Designing an antibody Fv against a lactococcin 972 family bacteriocin

A tryptophan stands at the end of a short loop, with acidic side chains nearby and a second loop alongside. This is the binding site on our target, a lactococcin 972 family bacteriocin from Streptomycetaceae.

Target sequence: MTFTINPSSKTMSPQRATESVGGGTWEYGSGIDGGSKSCWSNYVHPSLRHSATATIANAVDKEYADAGSWADAYVTAGLSYTCKAYWATY

Starting Fv: VH: QVQLQQSGAEVKKPGSSVKVSCKASGGTFNKNALSWVRQAPGQGLEWMGGILPRIGKTNYAQKFQGRVTITADESTSTAYMELSSLRSEDTAVYYCAQATKHTPAFKYWGKGTLVTVSS VL: SYVLTQPPSASGTPGQRVAISCSGSNSNVDIDGVHWYQQLPGAAPKLLIYSDDERPSGVPDRFSGSNSGTSASLAISRLQSEDEADYYCAARDYSLSVWVFGGGTKVTVL

Structure prediction before any mutation:
């Protein structure tokens, strides 16, 4: 079982990234959605069951998916809070 | 529910290529890997390859590497399989199939496309 | 890659239980388990059992699956004439992300 924590973004600026990590593809970022801060974590692994997590303050979305399907997590909260994105395989 | 609609039957000559389409309706084309599986007359199922439509990443069975190209068009929710240098043993029904987020097996299947290779 | 081996045929009379085995050739790879497909004559395959023993919505409970390691089994209890079909096991080779199908088993209802 592998857990990896993304180095969190501490900035208010929109950020988007795509990385090959843990044998899968990870897309994550933060931005503005209707006056709120948005945070997303999307992960797909070709052969392992996996998850993606997005958090801001007390808002958490953790999504699981089987191999070959995207786990897409998304939350919003106040603009001053930090977006954190995570992925995991099982 | 998801439906996979495939293009019609084709008759091809040896040495030519065929391109079969698979259009998904009802939801989640870009969220799930899509595969191509063939079945020669009287034979079993044979996986050819698949694609992750959102990022275009492909994986092919070794037997077909170099002859098969799988592509996807997110805007039309359509996948394509092109098989080149056709031979008589490529005569088969070609299926598209798709797993889902919580079912790690082919839950959705197209009805198949018969490709006949004859001179 | 590895091979999944099934008996080429199986038979029973209505009301009987029929079991079909699926065994691997060289590997004990079992990440997502073994899946089973039914193919009626002239039709596309249909998912019957996934991940060894999970039954999709709409599949009758007389279809069941199990796995004891490198050998999986599909069982059809209370066999009915509409169960006459070809049955395929399948599994993913997790290291290569490829799919493998068994050779298929023709079930005949006598």
């Amino acid at each position: 079982m592998t857990f990896t924590i993304n180095p969190s973004s501490k900035t208010m600026s929109p950020q988007r990234a795509t990385e090959s990590v843990g044998g899968g593809t990870w897309e994550y970022g933060s931005g503005i959605d209707g006056g709120s801060k948005s945070c997303w974590s999307n992960y797909v692994h070709p052969s392992l069951r996996h998850s993606a997590t997005a958090t801001i303050a007390n808002a958490v979305d953790k999504e699981y998916a089987d191999a070959g399907s995207w786990a897409d997590a998304y939350v919003t909260a106040g603009l001053s809070y930090t977006c954190k994105a995570y992925w995991a395989t099982y | 529910q998801v439906q996979l609609q495939q293009s019609g039957a084709e008759v091809k000559k040896p040495g030519s290529s065929v391109k079969v389409s698979c259009k998904a309706s009802g939801g989640t084309f870009n969220k799930n890997a899509l595969s191509w599986v063939r079945q020669a007359p009287g034979q079993g199922l044979e996986w050819m390859g698949g694609i992750l439509p959102r990022i275009g990443k492909t994986n092919y069975a070794q037997k077909f590497q170099g002859r098969v190209t799988i592509t996807a068009d997110e805007s039309t929710s359509t996948a394509y399989m092109e098989l080149s240098s056709l031979r008589s043993e490529d005569t088969a029904v070609y299926y598209c199939a798709q797993a889902t987020k919580h079912t790690p097996a082919f839950k959705y299947w197209g009805k198949g496309t018969l490709v006949t290779v004859s001179s | 890659s590895y091979v999944l081996t099934q008996p080429p045929s199986a038979s029973g009379t209505p009301g009987q239980r029929v079991a079909i085995s699926c065994s691997g050739s060289n590997s004990n790879v079992d990440i997502d388990g073994v899946h089973w497909y039914q193919q009626l004559p002239g039709a596309a395959p249909k998912l019957l059992i996934y991940s060894d023993d999970e039954r999709p919505s709409g599949v009758p409970d007389r279809f069941s699956g199990s796995n004891s390691g490198t050998s999986a089994s599909l069982a059809i209890s209370r066999l009915q004439s509409e169960d006459e079909a070809d049955y395929y096991c399948a599994a993913r080779d997790y290291s290569l992300s490829v799919w493998v199908f068994g050779g298929g088993t023709k079930v005949t209802v006598l």

Numbering runs sequentially along each chain and follows no antibody scheme, and binder residues carry the label VH or VL. Every structure and effect on binding here is a computed estimate, and none has been measured.

1. At the start, VH N32 hydrogen-bonds to target S69, and VH R54 lies against target W70 while pairing with D72. VL D32 grazes target S47 and A67, and VL S97 rests on target P46. Is VH N32D/R54G with VL D32W/S97G deleterious to binding? Yes, severely so in the prediction, and we keep the starting design. The variant cannot be placed reliably, so its contacts are unknown. Losing the arginine is a plausible cause, but any of the four changes could contribute.

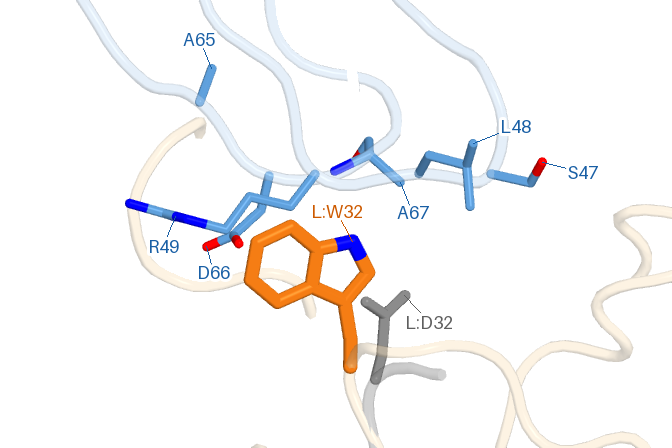
VL D32W is overlaid on the earlier pose, with the old side chain gray, the new one orange and target S47, L48, R49, A65, D66 and A67 blue. Here and below, any dashes link polar atoms that lie close in one sampled model; only those that persist from model to model count as bonds in the text.

2. VH K107, in CDR-H3, makes no lasting contact with the target. Assuming the VH K107R variant were built, would it beat the starting design? Probably not; they are predicted to be even, and the lysine stays. Arginine also fails to engage the target, as suits a conservative swap away from the interface, though VL S97 slips off target P46.

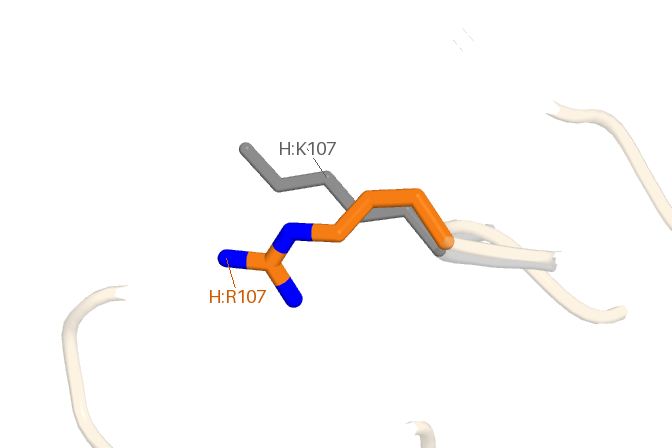
VH K107R is shown with no target residue close enough to draw.

3. In CDR-H1, VH K31 and VH A33 bond backbone to backbone with target W70 and G68 respectively, and the alanine also nestles against G68. After VH K31I/A33N, does the Fv bind more or less avidly? Less avidly, the model suggests, so both changes are dropped. No dependable pose emerges. Asparagine may be awkward where the backbones come so close, but this pair cannot tell us which change is responsible.

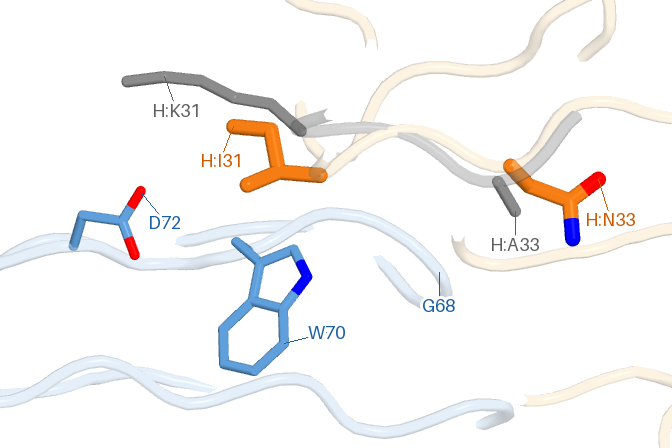
VH K31I/A33N is overlaid on the earlier pose beside target G68, W70 and D72.

4. VH T100 makes a backbone hydrogen bond to target S69, while VL Y94 makes one to target S47 and leans on L48. Does VH T100S with VL Y94R disrupt the association? No, predicted association is promoted, and this becomes the best design so far. The new residues keep those contacts, while VL S97 leaves target P46. The contacts do not explain the gain, and neither change can claim it alone.

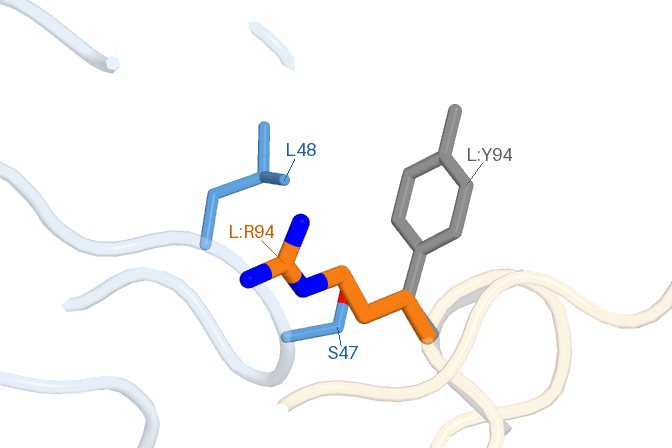
VL Y94R appears with target S47 and L48.

5. In this new background, VH K31 forms a salt bridge with target D72 as well as its backbone bond to W70. If VH K31L were adopted, would it be worth keeping? Not especially; computed binding barely changes, and we retain lysine. Leucine preserves the backbone bond and gives up the salt bridge, while VL R94 settles against target S47. This particular charge pair seems dispensable.

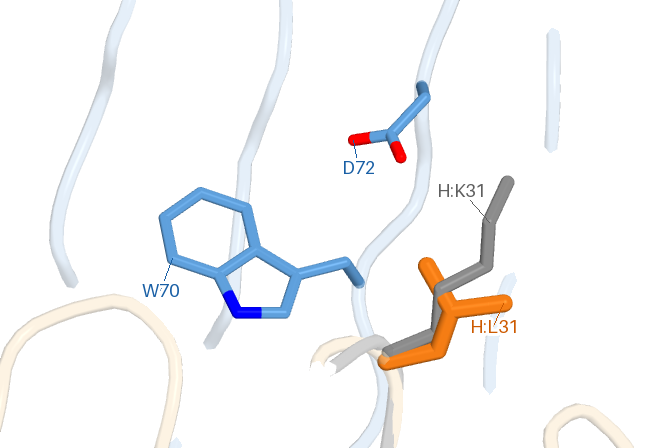
VH K31L appears with target W70 and D72.

6. VL D30, in CDR-L1, has no persistent partner on the target. Can you tell me if VL D30G compromises binding? It does not; modelled binding is intact but no better, so the change is set aside. Glycine finds no partner either, which suggests that this side chain matters little to the interface.

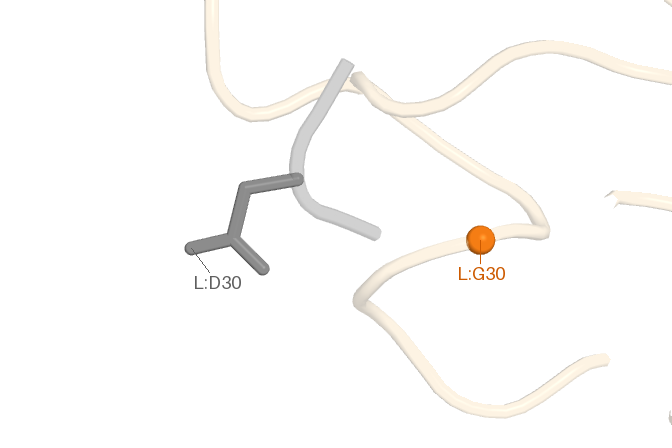
VL D30G is shown with the old binder overlaid on the new pose and no target residue within drawing range.

7. Return to VH R54, which lies on target W70 and pairs with D72, and VH S100, with its backbone bond to target S69. Is VH R54M/S100A deleterious to binding? Yes, the predicted loss is large, and the variant is discarded without a trustworthy pose. Alanine can still make backbone bonds, whereas methionine cannot make a salt bridge. Suspicion therefore falls on the loss of arginine, although that change is not isolated.

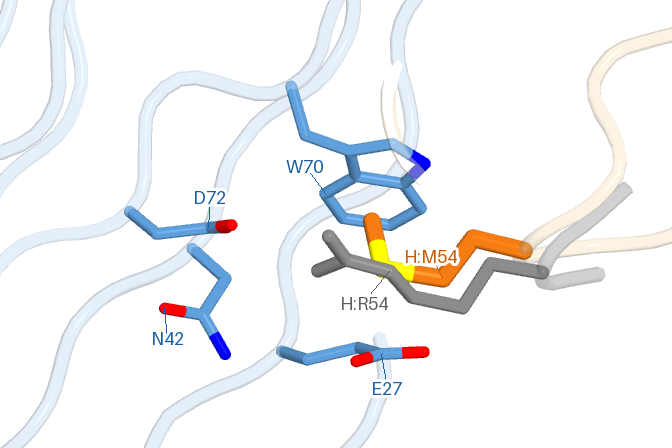
VH R54M is overlaid on the earlier pose near target E27, N42, W70 and D72.

8. VH K101, in CDR-H3, pairs with target E63, lies along A65 and bonds backbone to backbone with D66. Assuming VH K101W were built, would it beat the best design so far? Probably not; it is expected to fall short, so lysine stays. Tryptophan still touches A65 but loses the salt bridge and backbone bond. Elsewhere, VH K31 gains a hydrogen bond to the target W70 backbone and VL R94 meets target S47. Aromatic bulk seems a poor substitute for the lysine's polar interactions.

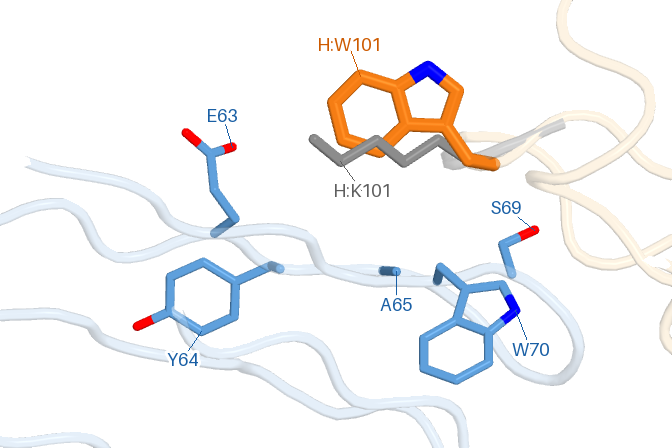
VH K101W appears with target E63, Y64, A65, S69 and W70.

9. VH K31 and VH R54 each engage target W70 and D72. Nearby, VH L52 covers target V44 and G68, and VH I55 covers target T25 and W70. After VH K31R/L52Y/R54P/I55P, is binding more or less avid? Far less avid, by prediction, and none of this is kept. With no credible pose, we can only infer a cause: consecutive prolines may distort CDR-H2 while removing the side chains that flank the target's tryptophan.

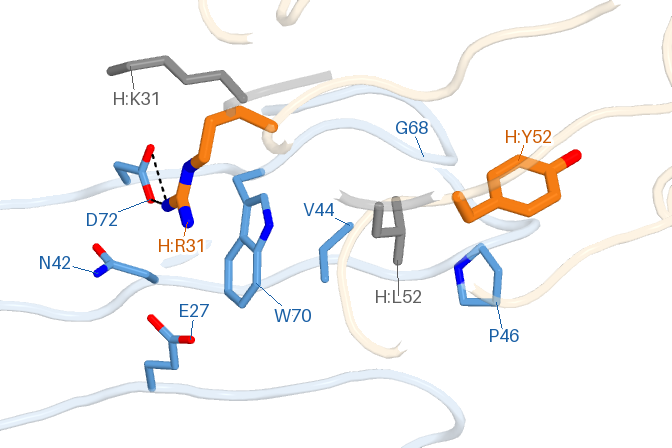
VH K31R/L52Y appears with target E27, N42, V44, P46, G68, W70 and D72.

10. VH N32 offers a hydrogen bond to target S69. Does VH N32H disrupt the association? No, the model has it promoting association, and we carry histidine forward. The bond to S69 persists, and VL R94 gains contact with target S47. The ring may fill the space better while remaining a hydrogen-bond partner, though the contacts alone do not settle why it helps.

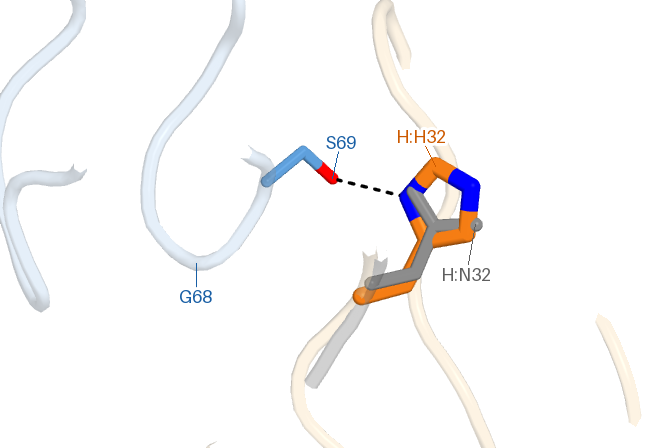
VH N32H appears with target G68 and S69.

11. VH P104 sits against target D66. If VH P104R were adopted, would it be worth keeping? No, predicted binding declines, and proline stays in the best design so far. Arginine maintains the contact and adds a salt bridge to D66, but VL R94 loses its hold on target L48. In this setting, the new charge pair may not repay the cost of replacing a rigid proline and unsettling a neighbouring contact.

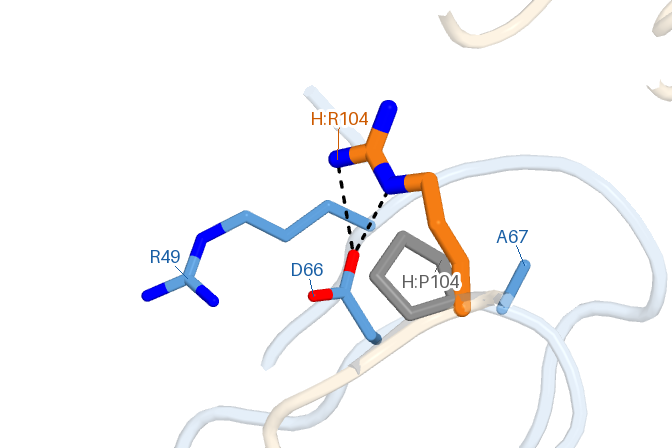
VH P104R appears with target R49, D66 and A67.

12. VH A99 and VL D30 have no stable target contacts, VH T103 only brushes target D66, and VH P104 rests on it. Can you tell me if VH A99N/T103I/P104R with VL D30G compromises binding? It doesn't; it strengthens modelled binding, and all four changes go forward. VH N99 bonds to the backbone of target A67. VH R104 lies against target D66, forms the salt bridge and now also bonds to the S47 backbone. VH I103 still just brushes D66, and VL G30 stays clear. VL R94 lets go of target S47 and L48, while VL L96 meets S47. Since the arginine alone is unfavorable, its companions probably either help seat it or outweigh its cost.

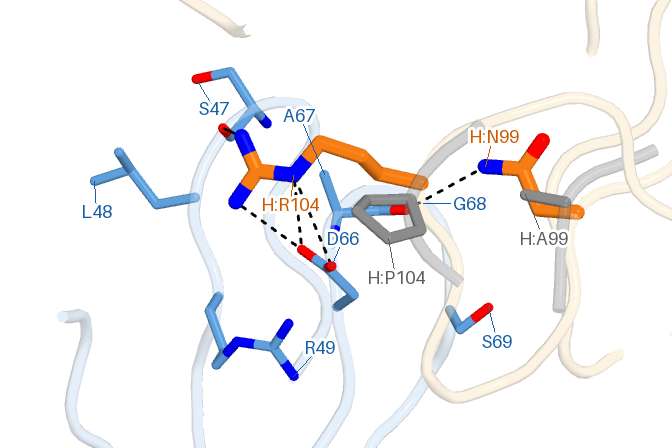
VH A99N/P104R appears with target S47, L48, R49, D66, A67, G68 and S69.

13. VL D52, in CDR-L2, does not consistently touch the target. Is VL D52N deleterious to binding? No; it is predicted to be advantageous, and it joins the best design so far. Asparagine makes no steady contact either. Elsewhere, VL R92 settles on target P46 and VL R94 on S47, while VH L52 leaves target G68 and VL L96 leaves S47. No direct contact explains the gain, though shedding a negative charge may suit a site bearing acidic residues.

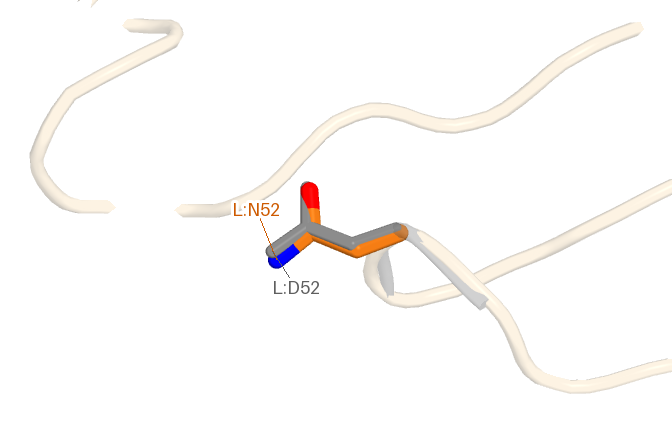
VL D52N is shown with no target residue near enough to draw.

14. VH A33 still fits against target G68, with a hydrogen bond between their backbones. Assuming VH A33N were built as a single change, would it beat the best design so far? Probably not; its computed binding falls short, and alanine stays. Asparagine keeps the G68 contacts, but VL R92 comes off target P46 and VL R94 off S47. The larger side chain may nudge the Fv enough to loosen the VL edge.

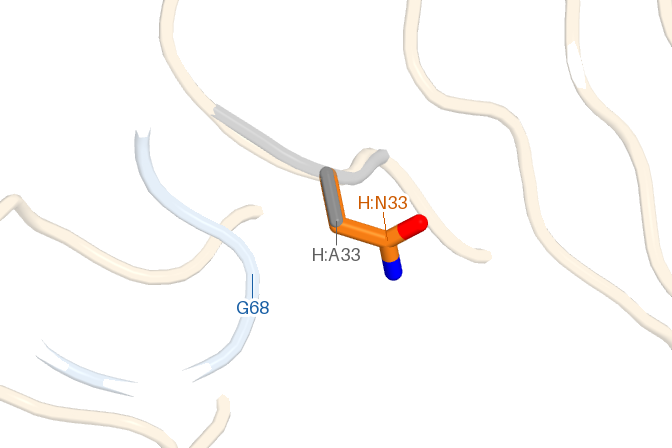
VH A33N appears with target G68.

15. Consider VH K101 again, with its salt bridge to target E63, its contact with A65 and its backbone bond to D66. After VH K101A, does the Fv bind more or less avidly? Much less avidly, the prediction says, and we keep lysine. Of its contacts, only the backbone bond survives. VL R92 gains a bond to the target P46 backbone and contact with S47, which does not compensate. We can infer that the lysine's charge and reach matter in their own right.

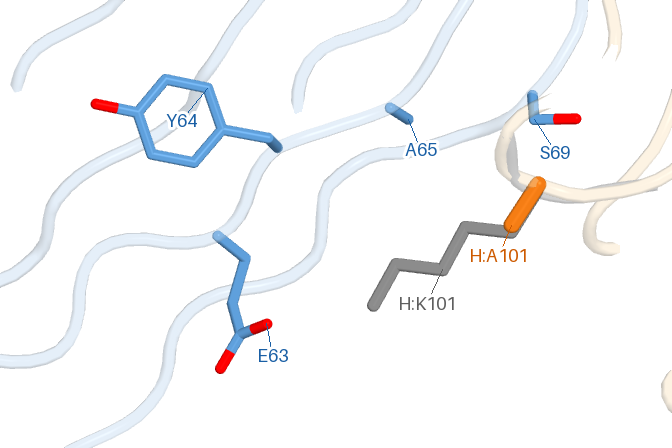
VH K101A appears with target E63, Y64, A65 and S69.

16. VH S100 has its backbone bond to target S69, next to VH K101 and its target partners E63, A65 and D66. Does VH S100K/K101H disrupt the association? Yes, modelled association is badly disrupted, and neither change is kept. VH K100 finds no regular partner, and VH H101 merely skims target Y64. VH R104 also loses target S47 and A67, and VL R92 loses P46. A lysine one position earlier apparently cannot stand in for the original.

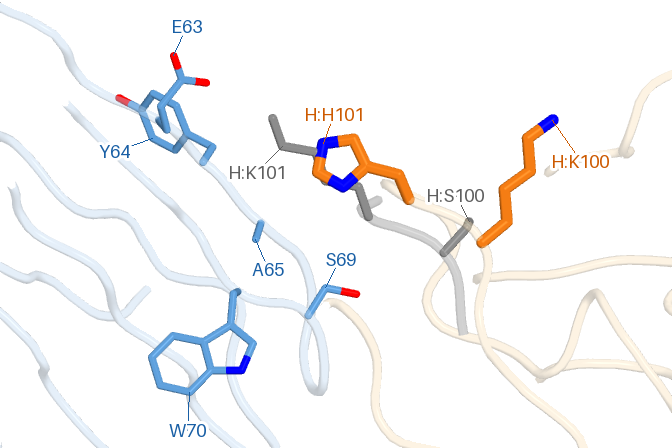
VH S100K/K101H appears with target E63, Y64, A65, S69 and W70.

17. VH R104 bonds to the backbone of target S47, lies across D66 and A67, and pairs with the charge of D66. If VH R104T were adopted, would it be worth keeping? No, predicted binding declines steeply, so arginine stays. Threonine hardly reaches D66 and A67. Meanwhile VH L52 regains target G68, and VL R92 shifts from target P46 to S47. A short, neutral side chain presumably cannot span the two target loops as arginine does here.

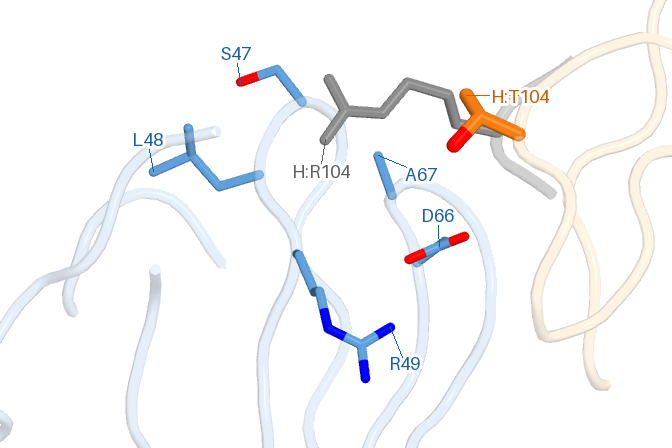
VH R104T appears with target S47, L48, R49, D66 and A67.

The best design overall is variant 13, which carries VH N32H/A99N/T100S/T103I/P104R and VL D30G/D52N/Y94R. It is predicted to bind far better than the starting Fv, and its interface is modelled with confidence.

Final Fv: VH: QVQLQQSGAEVKKPGSSVKVSCKASGGTFNKHALSWVRQAPGQGLEWMGGILPRIGKTNYAQKFQGRVTITADESTSTAYMELSSLRSEDTAVYYCAQNSKHIRAFKYWGKGTLVTVSS VL: SYVLTQPPSASGTPGQRVAISCSGSNSNVGIDGVHWYQQLPGAAPKLLIYSNDERPSGVPDRFSGSNSGTSASLAISRLQSEDEADYYCAARDRSLSVWVFGGGTKVTVL

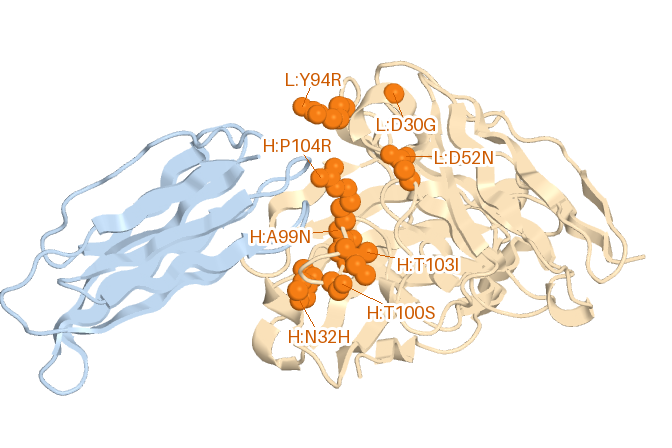
The whole final complex shows the target in pale blue and the binder in pale orange, with side chains that differ from the start as orange spheres.

So what does this target want? The predictions favor a binder that follows the target loop from D66 to W70 with hydrogen bonds, many involving backbone. VH K31, A33 and K101 pair with the target's main chain, VH N99 reaches the backbone of target A67, and VH H32 and S100 hold target S69. Histidine is preferred to asparagine at VH 32, and the small alanine to asparagine at VH 33.

Around that loop, the predictions favor long, positive side chains in particular places. The clearest is VH K101, facing target E63. VH R104 links target D66 and S47, although it is favored only in the company of other changes. VH R54 meets target W70 and D72, and every variant lacking it fares far worse, though it is never changed alone. The aliphatic VH L52 and I55 cover target V44, T25 and W70, while VL R92 and R94 make more changeable contacts with target P46 and S47. Just off the interface, neutral asparagine is preferred to aspartate at VL 52.

The predictions argue against trading VH K101 for a small or aromatic residue, shortening VH R104 to threonine or, more tentatively, putting prolines into CDR-H2. They also caution against judging a design by salt bridges alone: the one from VH K31 can go with little predicted effect, and the one from VH R104 does not by itself improve predicted binding.